Target, a bacterial AraC effector-binding domain-containing protein: MPKTPTVTYINRFTVMGLSVRTINRDEFNQKTAKLPTLWENFSSKGIADQVINRVPHSPIFGVYSDYESDATGYYTVTAGVTVEKEEEERIEWNTIHIPSGHYLVFENNSMLPQAVVETWKNVWHYFESQNTYQRNFNADFEVYRGAEDFALYIGIKTGQNGVILSEGSKDLL

Starting binder, a nanobody (VHH): QLQLVESGGGLVQAGGSMRLSCAASRNIEFFTMGWHRQAPGKQRELVAKIIFDKTNYADSVKGRFTISRDNTKNTVYLQMNSLKVEDTAVYYCAAVALPDVDDYWGQGTQVTVSS

Co-folded model of the target and the binder:
């Protein structure tokens, strides 16, 4: 059974890695999908180990950012690791700044890669089935800590009139 | 296959301005585009890049240089203002086709800043 998602506050942080601009209709077609190649190149070229300013013990991140609109438009995916400072960048690497804010956390302890697909399906179902939280489409991110340690963080809107709902903090870094 | 040709280099006095152009042989909308430079006896360094709609600059040129592109003309520009003698280098246009990460390079254009 999927765990009930929890709300947490995340301080801003930065991820550096390899990016692609895509849209869901392209990703559902093997001939046009870009994400498999993104992850293959990230892994096979050892990019996580090449990022000199990688925060020690940083997990691998999959960051969804720069949404054109909502889940139906173009967005950017970055496979990367956290950094404290940008250094001279390679032209092919990208830096994504994840905003501070409240995130709804979906954890999944099933085996990868199935855990990723299951968790996204749980996210889509969750936001269809309740009105307590709404996605903000600023940034969402996957955290890969091990073969059975996956979490998906979904950015959510704050309460009405700018009131911040305090649930608790989680240290990512 | 992508061919890149730089133009606009030359001699300029310190404090002056210059604009470099990089003409691409095909559409560059989904390429990451950038400018590198190499001064005599130094390693080539990334000066500026534009990825999707985001720009990044080396600290040494921030506030003085601006990268832009016109996808309808398949052209990338580097506007260089408040030029210093230290900006003297061969400037190279470069491109990467994401997600494949293959890179393409122009032949370079010389920029010489005199005091």
């Amino acid at each position: 059974m999927p765990k009930t998602p929890t709300v947490t506050y995340i301080n801003r942080f930065t991820v550096m890695g390899l990016s692609v601009r895509t849209i869901n209709r392209d990703e559902f077609n093997q001939k046009t999908a870009k994400l498999p190649t993104l992850w293959e190149n990230f892994s096979s070229k050892g990019i996580a180990d090449q990022v000199i300013n990688r925060v020690p013990h940083s997990p691998i991140f999959g960051v969804y950012s720069d949404y054109e609109s909502d889940a139906t438009g173009y967005y950017t995916v970055t496979a990367g690791v956290t950094v404290e400072k940008e250094e001279e960048e390679r032209i092919e690497w990208n830096t994504i700044h994840i905003p501070s804010g409240h995130y709804l956390v979906f954890e999944n302890n099933s085996m990868l890669p199935q855990a990723v697909v299951e968790t996204w399906k749980n996210v889509w179902h969750y936001f269809e089935s309740q009105n307590t939280y709404q996605r903000n489409f600023n940034a969402d991110f996957e955290v890969y800590r091990g073969a059975e340690d996956f979490a998906l963080y979904i950015g959510i809107k704050t309460g009405q009139n700018g009131v911040i709902l305090s649930e608790g903090s989680k240290d990512l870094l | 296959q992508l061919q890149l040709v730089e133009s606009g280099g030359g001699l300029v006095q310190a404090g002056g301005s210059m604009r470099l152009s990089c003409a691409a042989s095909r559409n560059i909308e989904f390429f990451t585009m950038g400018w590198h430079r190499q001064a005599p006896g130094k390693q080539r360094e990334l000066v500026a890049k534009i990825i999707f709609d985001k720009t990044n600059y080396a600290d040494s040129v921030k506030g003085r240089f601006t990268i832009s592109r016109d996808n309808t003309k398949n052209t990338v520009y580097l506007q260089m203002n408040s030029l210093k003698v230290e900006d003297t280098a061969v400037y190279y246009c470069a491109a990467v086709a994401l997600p494949d990460v293959d890179d393409y390079w122009g032949q370079g254009t010389q920029v010489t800043v005199s005091s």

The site on the target spans helical residues (Lys34, Thr37, Leu38, Asn41, Lys45), strand residues including Leu18 to Arg21, Thr76 and Asn94, and a loop from Glu89 to Trp93. The nanobody meets it with its CDR loops and part of its framework. Numbering is sequential along each chain, rather than by an antibody scheme.

All structures and outcomes here come from computation, and none has been checked by experiment. Each mutant is compared with its parent, the best design up to that point.

## Mutant 1: D103V

What does D103V do in CDR3?

Prediction: It is computed to be favorable. The binder's Asp103 has no stable contact with the target, whereas Val103 rests against target Ile91, which in turn loses its contact with binder Lys49. A nonpolar side chain probably suits this hydrophobic neighbor better than a carboxylate does. D103V is carried forward.

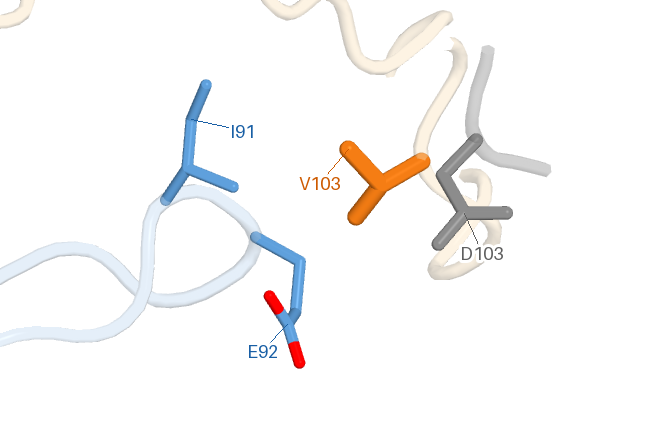
D103V beside target Ile91 and Glu92, with the old side chain in gray, the new one in orange and target residues in blue. Each close-up shows one of several predicted models, with close polar atoms joined by dashes; the description keeps to bonds found in a majority of the models.

## Mutant 2: P99V

How does P99V, also in CDR3, affect binding?

Prediction: Predicted affinity is much lower. The parent's Pro99 sits against target Val20, Thr37 and Leu38, and its backbone hydrogen-bonds to Asn41. With valine, the nanobody cannot be placed reliably on the target. Proline's ring may hold CDR3 in a shape that fits this surface, and Pro99 stays.

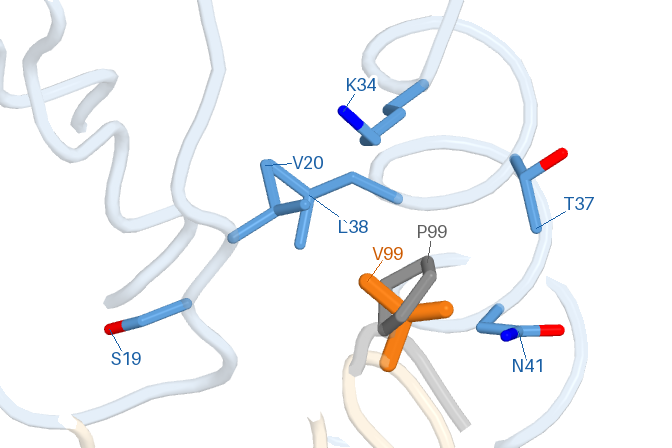
P99V with target Val20, Thr37, Leu38 and Asn41.

## Mutant 3: K49R

What follows when K49R exchanges one positive side chain for another in CDR2?

Prediction: The substitution is predicted to weaken binding greatly. Binder Lys49 forms a salt bridge with target Glu89 and a hydrogen bond to the backbone of Trp93, while the mutant has no dependable bound arrangement. Since the charge is preserved, arginine's larger, flatter tip is a plausible cause. Lysine is retained.

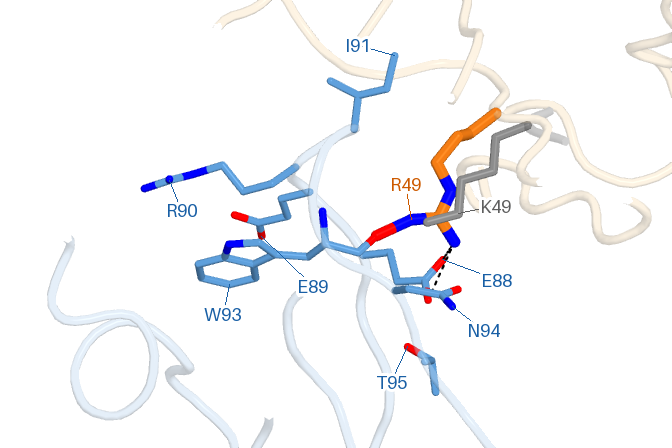
K49R near target Glu89, Arg90, Ile91 and Trp93.

## Mutant 4: T32K

What is the effect of T32K in CDR1?

Prediction: It is computed to be strongly unfavorable. The binder's Thr32 only grazes target Ile91, yet lysine here leaves the binding mode uncertain. Losing so light a contact hardly explains the result; a long, charged side chain may be hard to accommodate. The parent keeps Thr32.

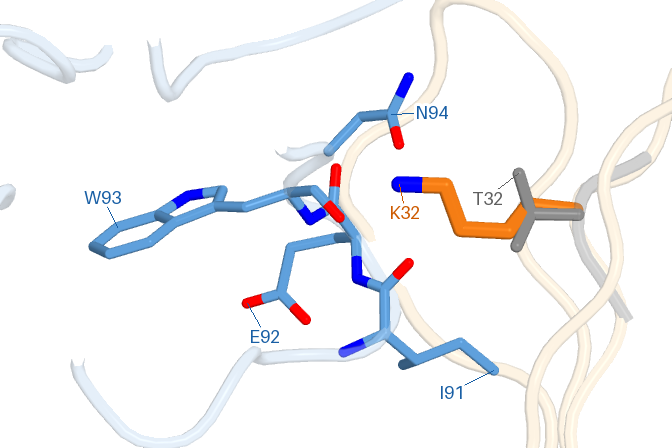
T32K laid onto the parent's pose, beside target Ile91 to Asn94.

## Mutant 5: F30E

How does the design fare when F30E replaces a CDR1 aromatic ring with an acid?

Prediction: Predicted affinity is higher. In the parent, Phe30 lies against target Arg21 and Tyr74. Glu30 instead forms a salt bridge with target Lys34, and binder Val101 gains contact with target Glu92. The charge pair appears to be worth more than the ring's packing. F30E joins D103V in the parent.

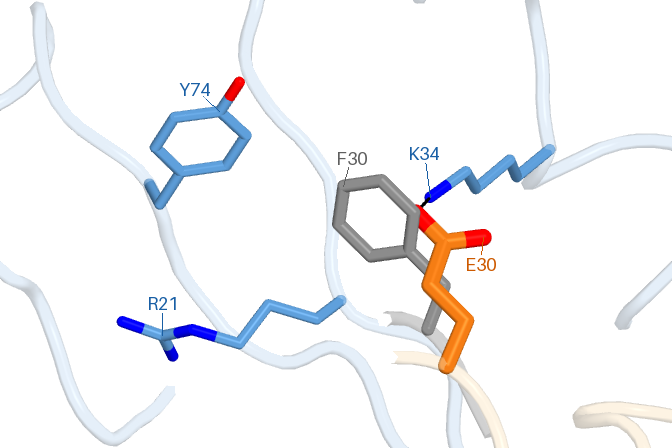
F30E with target Arg21, Lys34 and Tyr74.

## Mutant 6: V96M

What comes of lengthening a nonpolar CDR3 side chain with V96M?

Prediction: This is predicted to impair binding severely. Binder Val96 touches target Ile91 and Glu92, but methionine keeps only Glu92, and binder Val101 loses its own contact with that residue. A short, branched side chain seems to fit the target loop better than a long, flexible one. Val96 remains.

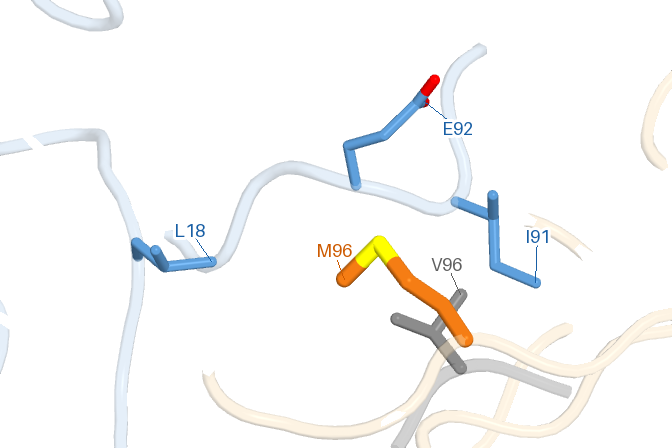
V96M among target Leu18, Ile91 and Glu92.

## Mutant 7: F52T

What happens when F52T puts a small polar residue in CDR2?

Prediction: Predicted affinity is lower. The binder's Phe52 lies against target Val20 and Arg21, whereas threonine makes no lasting contact. The salt bridge from binder Glu30 also disappears, as does the contact of binder Ile51 with target Asn94. New contacts from binder Lys49, Leu98 and Val101 apparently do not compensate, so Phe52 is kept.

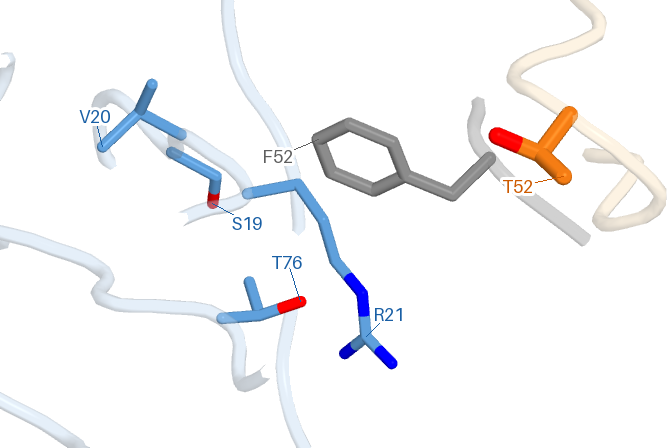
F52T facing target Ser19, Val20, Arg21 and Thr76.

## Mutant 8: E30D

Does shortening the CDR1 acid with E30D change anything?

Prediction: Predicted affinity is about the same. Asp30 pairs with target Lys34 just as Glu30 does, suggesting that either length can present the charge. The parent continues with glutamate.

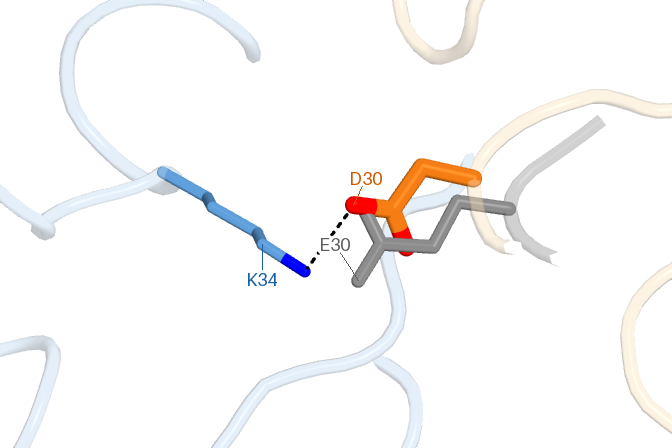
E30D beside target Lys34.

## Mutant 9: E30L

What does the nonpolar substitution E30L do at the same position?

Prediction: It is predicted to weaken binding. Leucine cannot form the salt bridge to target Lys34 and finds no regular partner. Binder Phe52 gains contact with target Ser19 and Thr76, and binder Lys54 with target Asp66, but these seem not to replace the charge pair. E30L is dropped.

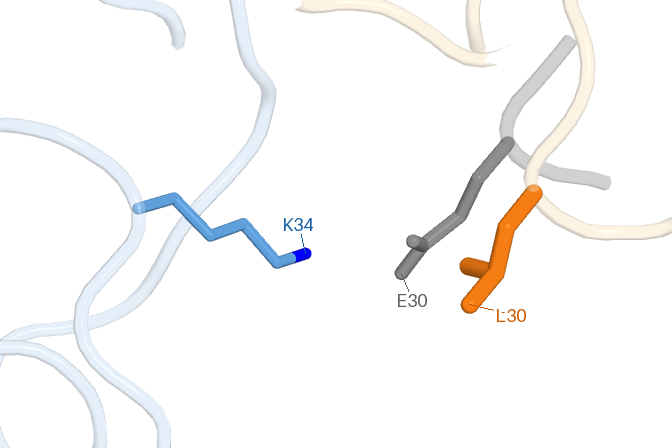
E30L with target Lys34.

## Mutant 10: E30Y

How does E30Y, with its ring and hydroxyl group, compare?

Prediction: The substitution is computed to be unfavorable. Tyr30 holds no persistent contact, so the link to target Lys34 is gone, and binder Val101 parts from target Glu92. Phenylalanine, leucine and tyrosine all trail glutamate here, which points to negative charge as the useful property. Glu30 stays.

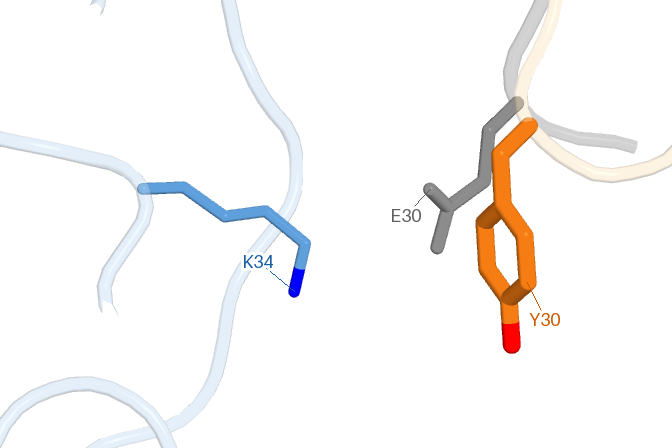
E30Y near target Lys34.

## Mutant 11: V101F

What results from enlarging a CDR3 side chain with V101F?

Prediction: V101F is predicted to strengthen binding. Valine contacts target Leu18, Lys45 and Glu92, while phenylalanine reaches Leu18, Ser19, Leu38 and Asn41, probably filling the space between strand and helix more fully.

Neighbors adjust too. Binder Phe52 gains target Ser19 and Thr76, and binder Leu98 gains target Val20. Binder Pro99 loses target Val20 and Leu38, and binder Thr32 loses target Ile91. The new parent carries V101F along with F30E and D103V.

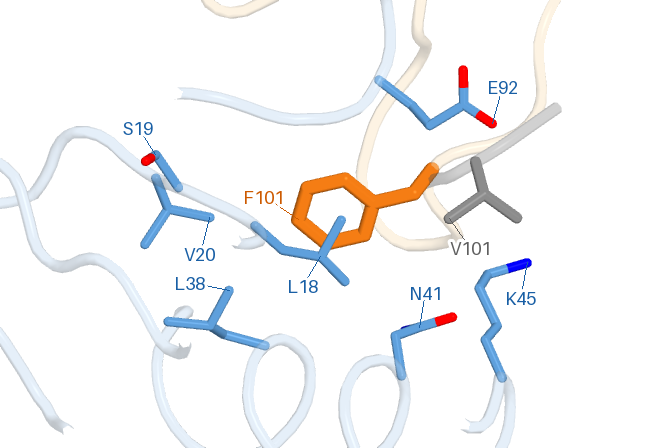
V101F amid target Leu18, Ser19, Leu38, Asn41, Lys45 and Glu92.

## Mutant 12: N56H

What difference does N56H make in CDR2?

Prediction: It is computed to be roughly neutral. The binder's Asn56 has no consistent contact, and histidine only brushes target Asn94, as might be expected at the edge of an interface. The substitution is not adopted.

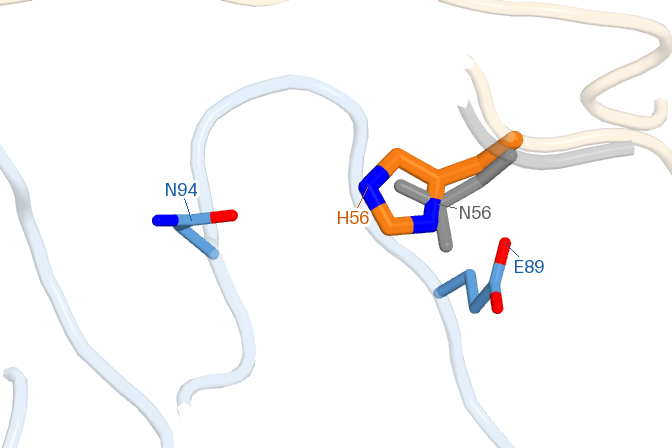
N56H with target Glu89 and Asn94.

## Mutant 13: D100N

How does binding respond when D100N removes a CDR3 charge?

Prediction: Predicted affinity hardly changes. The hydrogen bond to target Lys45 comes from this residue's backbone, so asparagine preserves it. Binder Asp102 loses its salt bridge with the same lysine, at no evident net cost. The parent keeps Asp100.

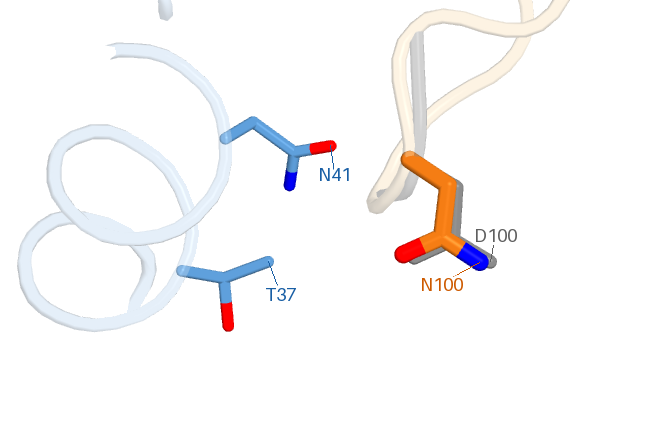
D100N near target Thr37 and Asn41.

## Mutant 14: E30D

What does E30D do now that the parent carries Phe101?

Prediction: Once again, predicted binding is essentially unchanged. Both acids form the salt bridge with target Lys34, so the tolerance for either length holds in this parent too. Glu30 is retained.

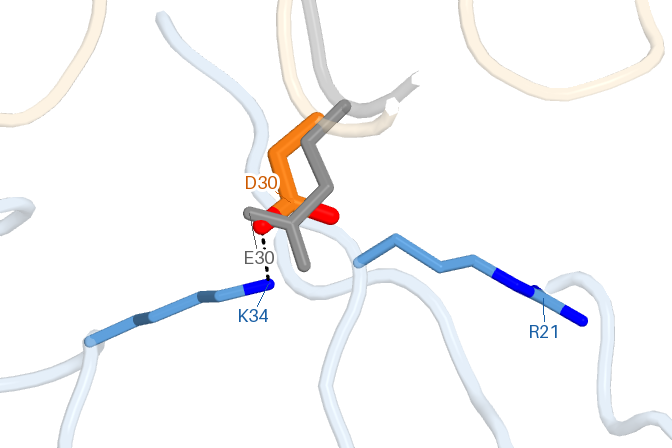
E30D with target Arg21 and Lys34.

## Mutant 15: D102E

What if D102E lengthens an acid in CDR3?

Prediction: The computed effect is about neutral. Asp102 forms a salt bridge with target Lys45, but Glu102 has no settled contact. Backbone hydrogen bonds from binder Pro99 and Asp100 also go, and binder Leu98 leaves target Val20. New contacts, of binder Pro99 with target Lys34 and binder Phe101 with target Val20, may offset these losses. Asp102 stays.

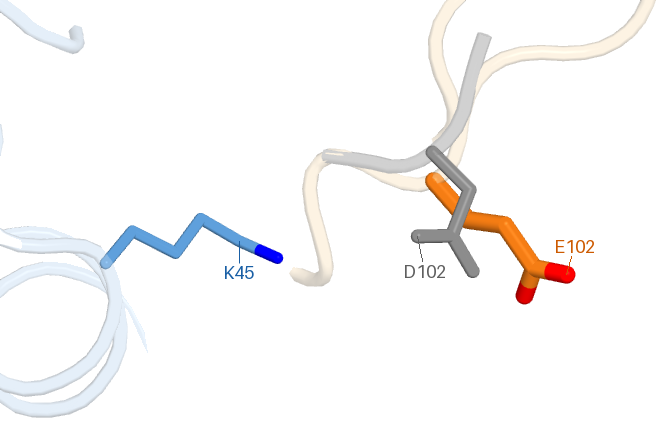
D102E beside target Lys45.

## Mutant 16: F52Y

What does adding a hydroxyl to the CDR2 ring with F52Y do?

Prediction: Predicted affinity is similar to the parent's. Tyr52 still lies against target Val20 and Arg21 and adds a hydrogen bond to the Arg21 backbone, but gives up Ser19 and Thr76. CDR3 contacts show both gains and losses. Set beside F52T, this suggests that the ring matters more than a hydroxyl. The parent is unchanged.

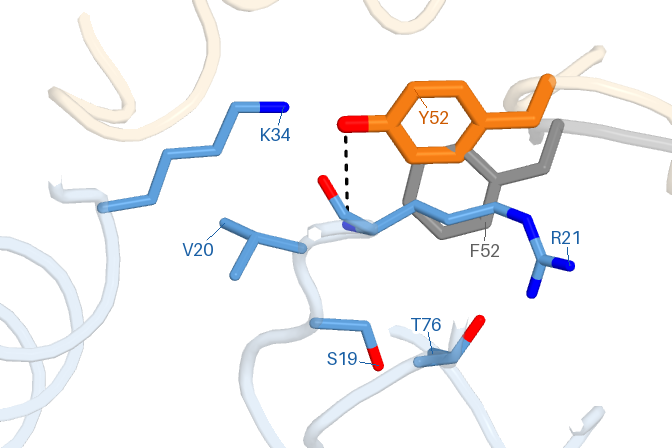
F52Y facing target Ser19, Val20, Arg21 and Thr76.

## The final design

The best design in the series combines F30E, V101F and D103V. Its predicted affinity is much higher than that of the starting nanobody, and its interface is modelled with confidence.

Final sequence: QLQLVESGGGLVQAGGSMRLSCAASRNIEEFTMGWHRQAPGKQRELVAKIIFDKTNYADSVKGRFTISRDNTKNTVYLQMNSLKVEDTAVYYCAAVALPDFDVYWGQGTQVTVSS

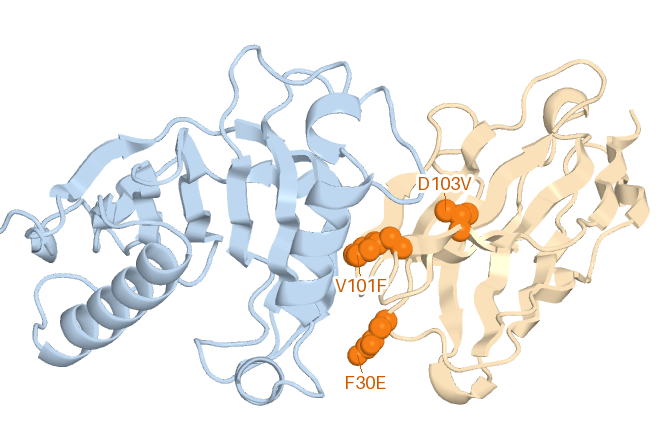
The whole final complex, with the target in pale blue, the binder in pale orange and the side chains changed by F30E, V101F and D103V as orange spheres.

## What does this target want from a binder?

The predictions favor nonpolar side chains sized to their surroundings. Valines at binder positions 96 and 103 suit the target loop at Ile91 and Glu92, while a larger phenylalanine at 101 spans target Leu18 and Leu38. Binder position 52 does well with either phenylalanine or tyrosine against target Val20 and Arg21. Proline is preferred to valine at 99, perhaps for the shape it gives CDR3.

They also favor well-placed charges: either acid at binder position 30 opposite target Lys34, and lysine at 49 opposite target Glu89. Not every salt bridge seems equally valuable, since the one from binder Asp102 to target Lys45 can disappear with little predicted effect. Binder positions 56, 100 and 102 each tolerate the modest substitution tried.

In the binder, the predictions argue against an uncharged residue at 30, threonine at 52 and aspartate at 103. They weigh most heavily against T32K, K49R, V96M and P99V, a reminder that preserving charge or hydrophobicity does not ensure that a side chain will fit.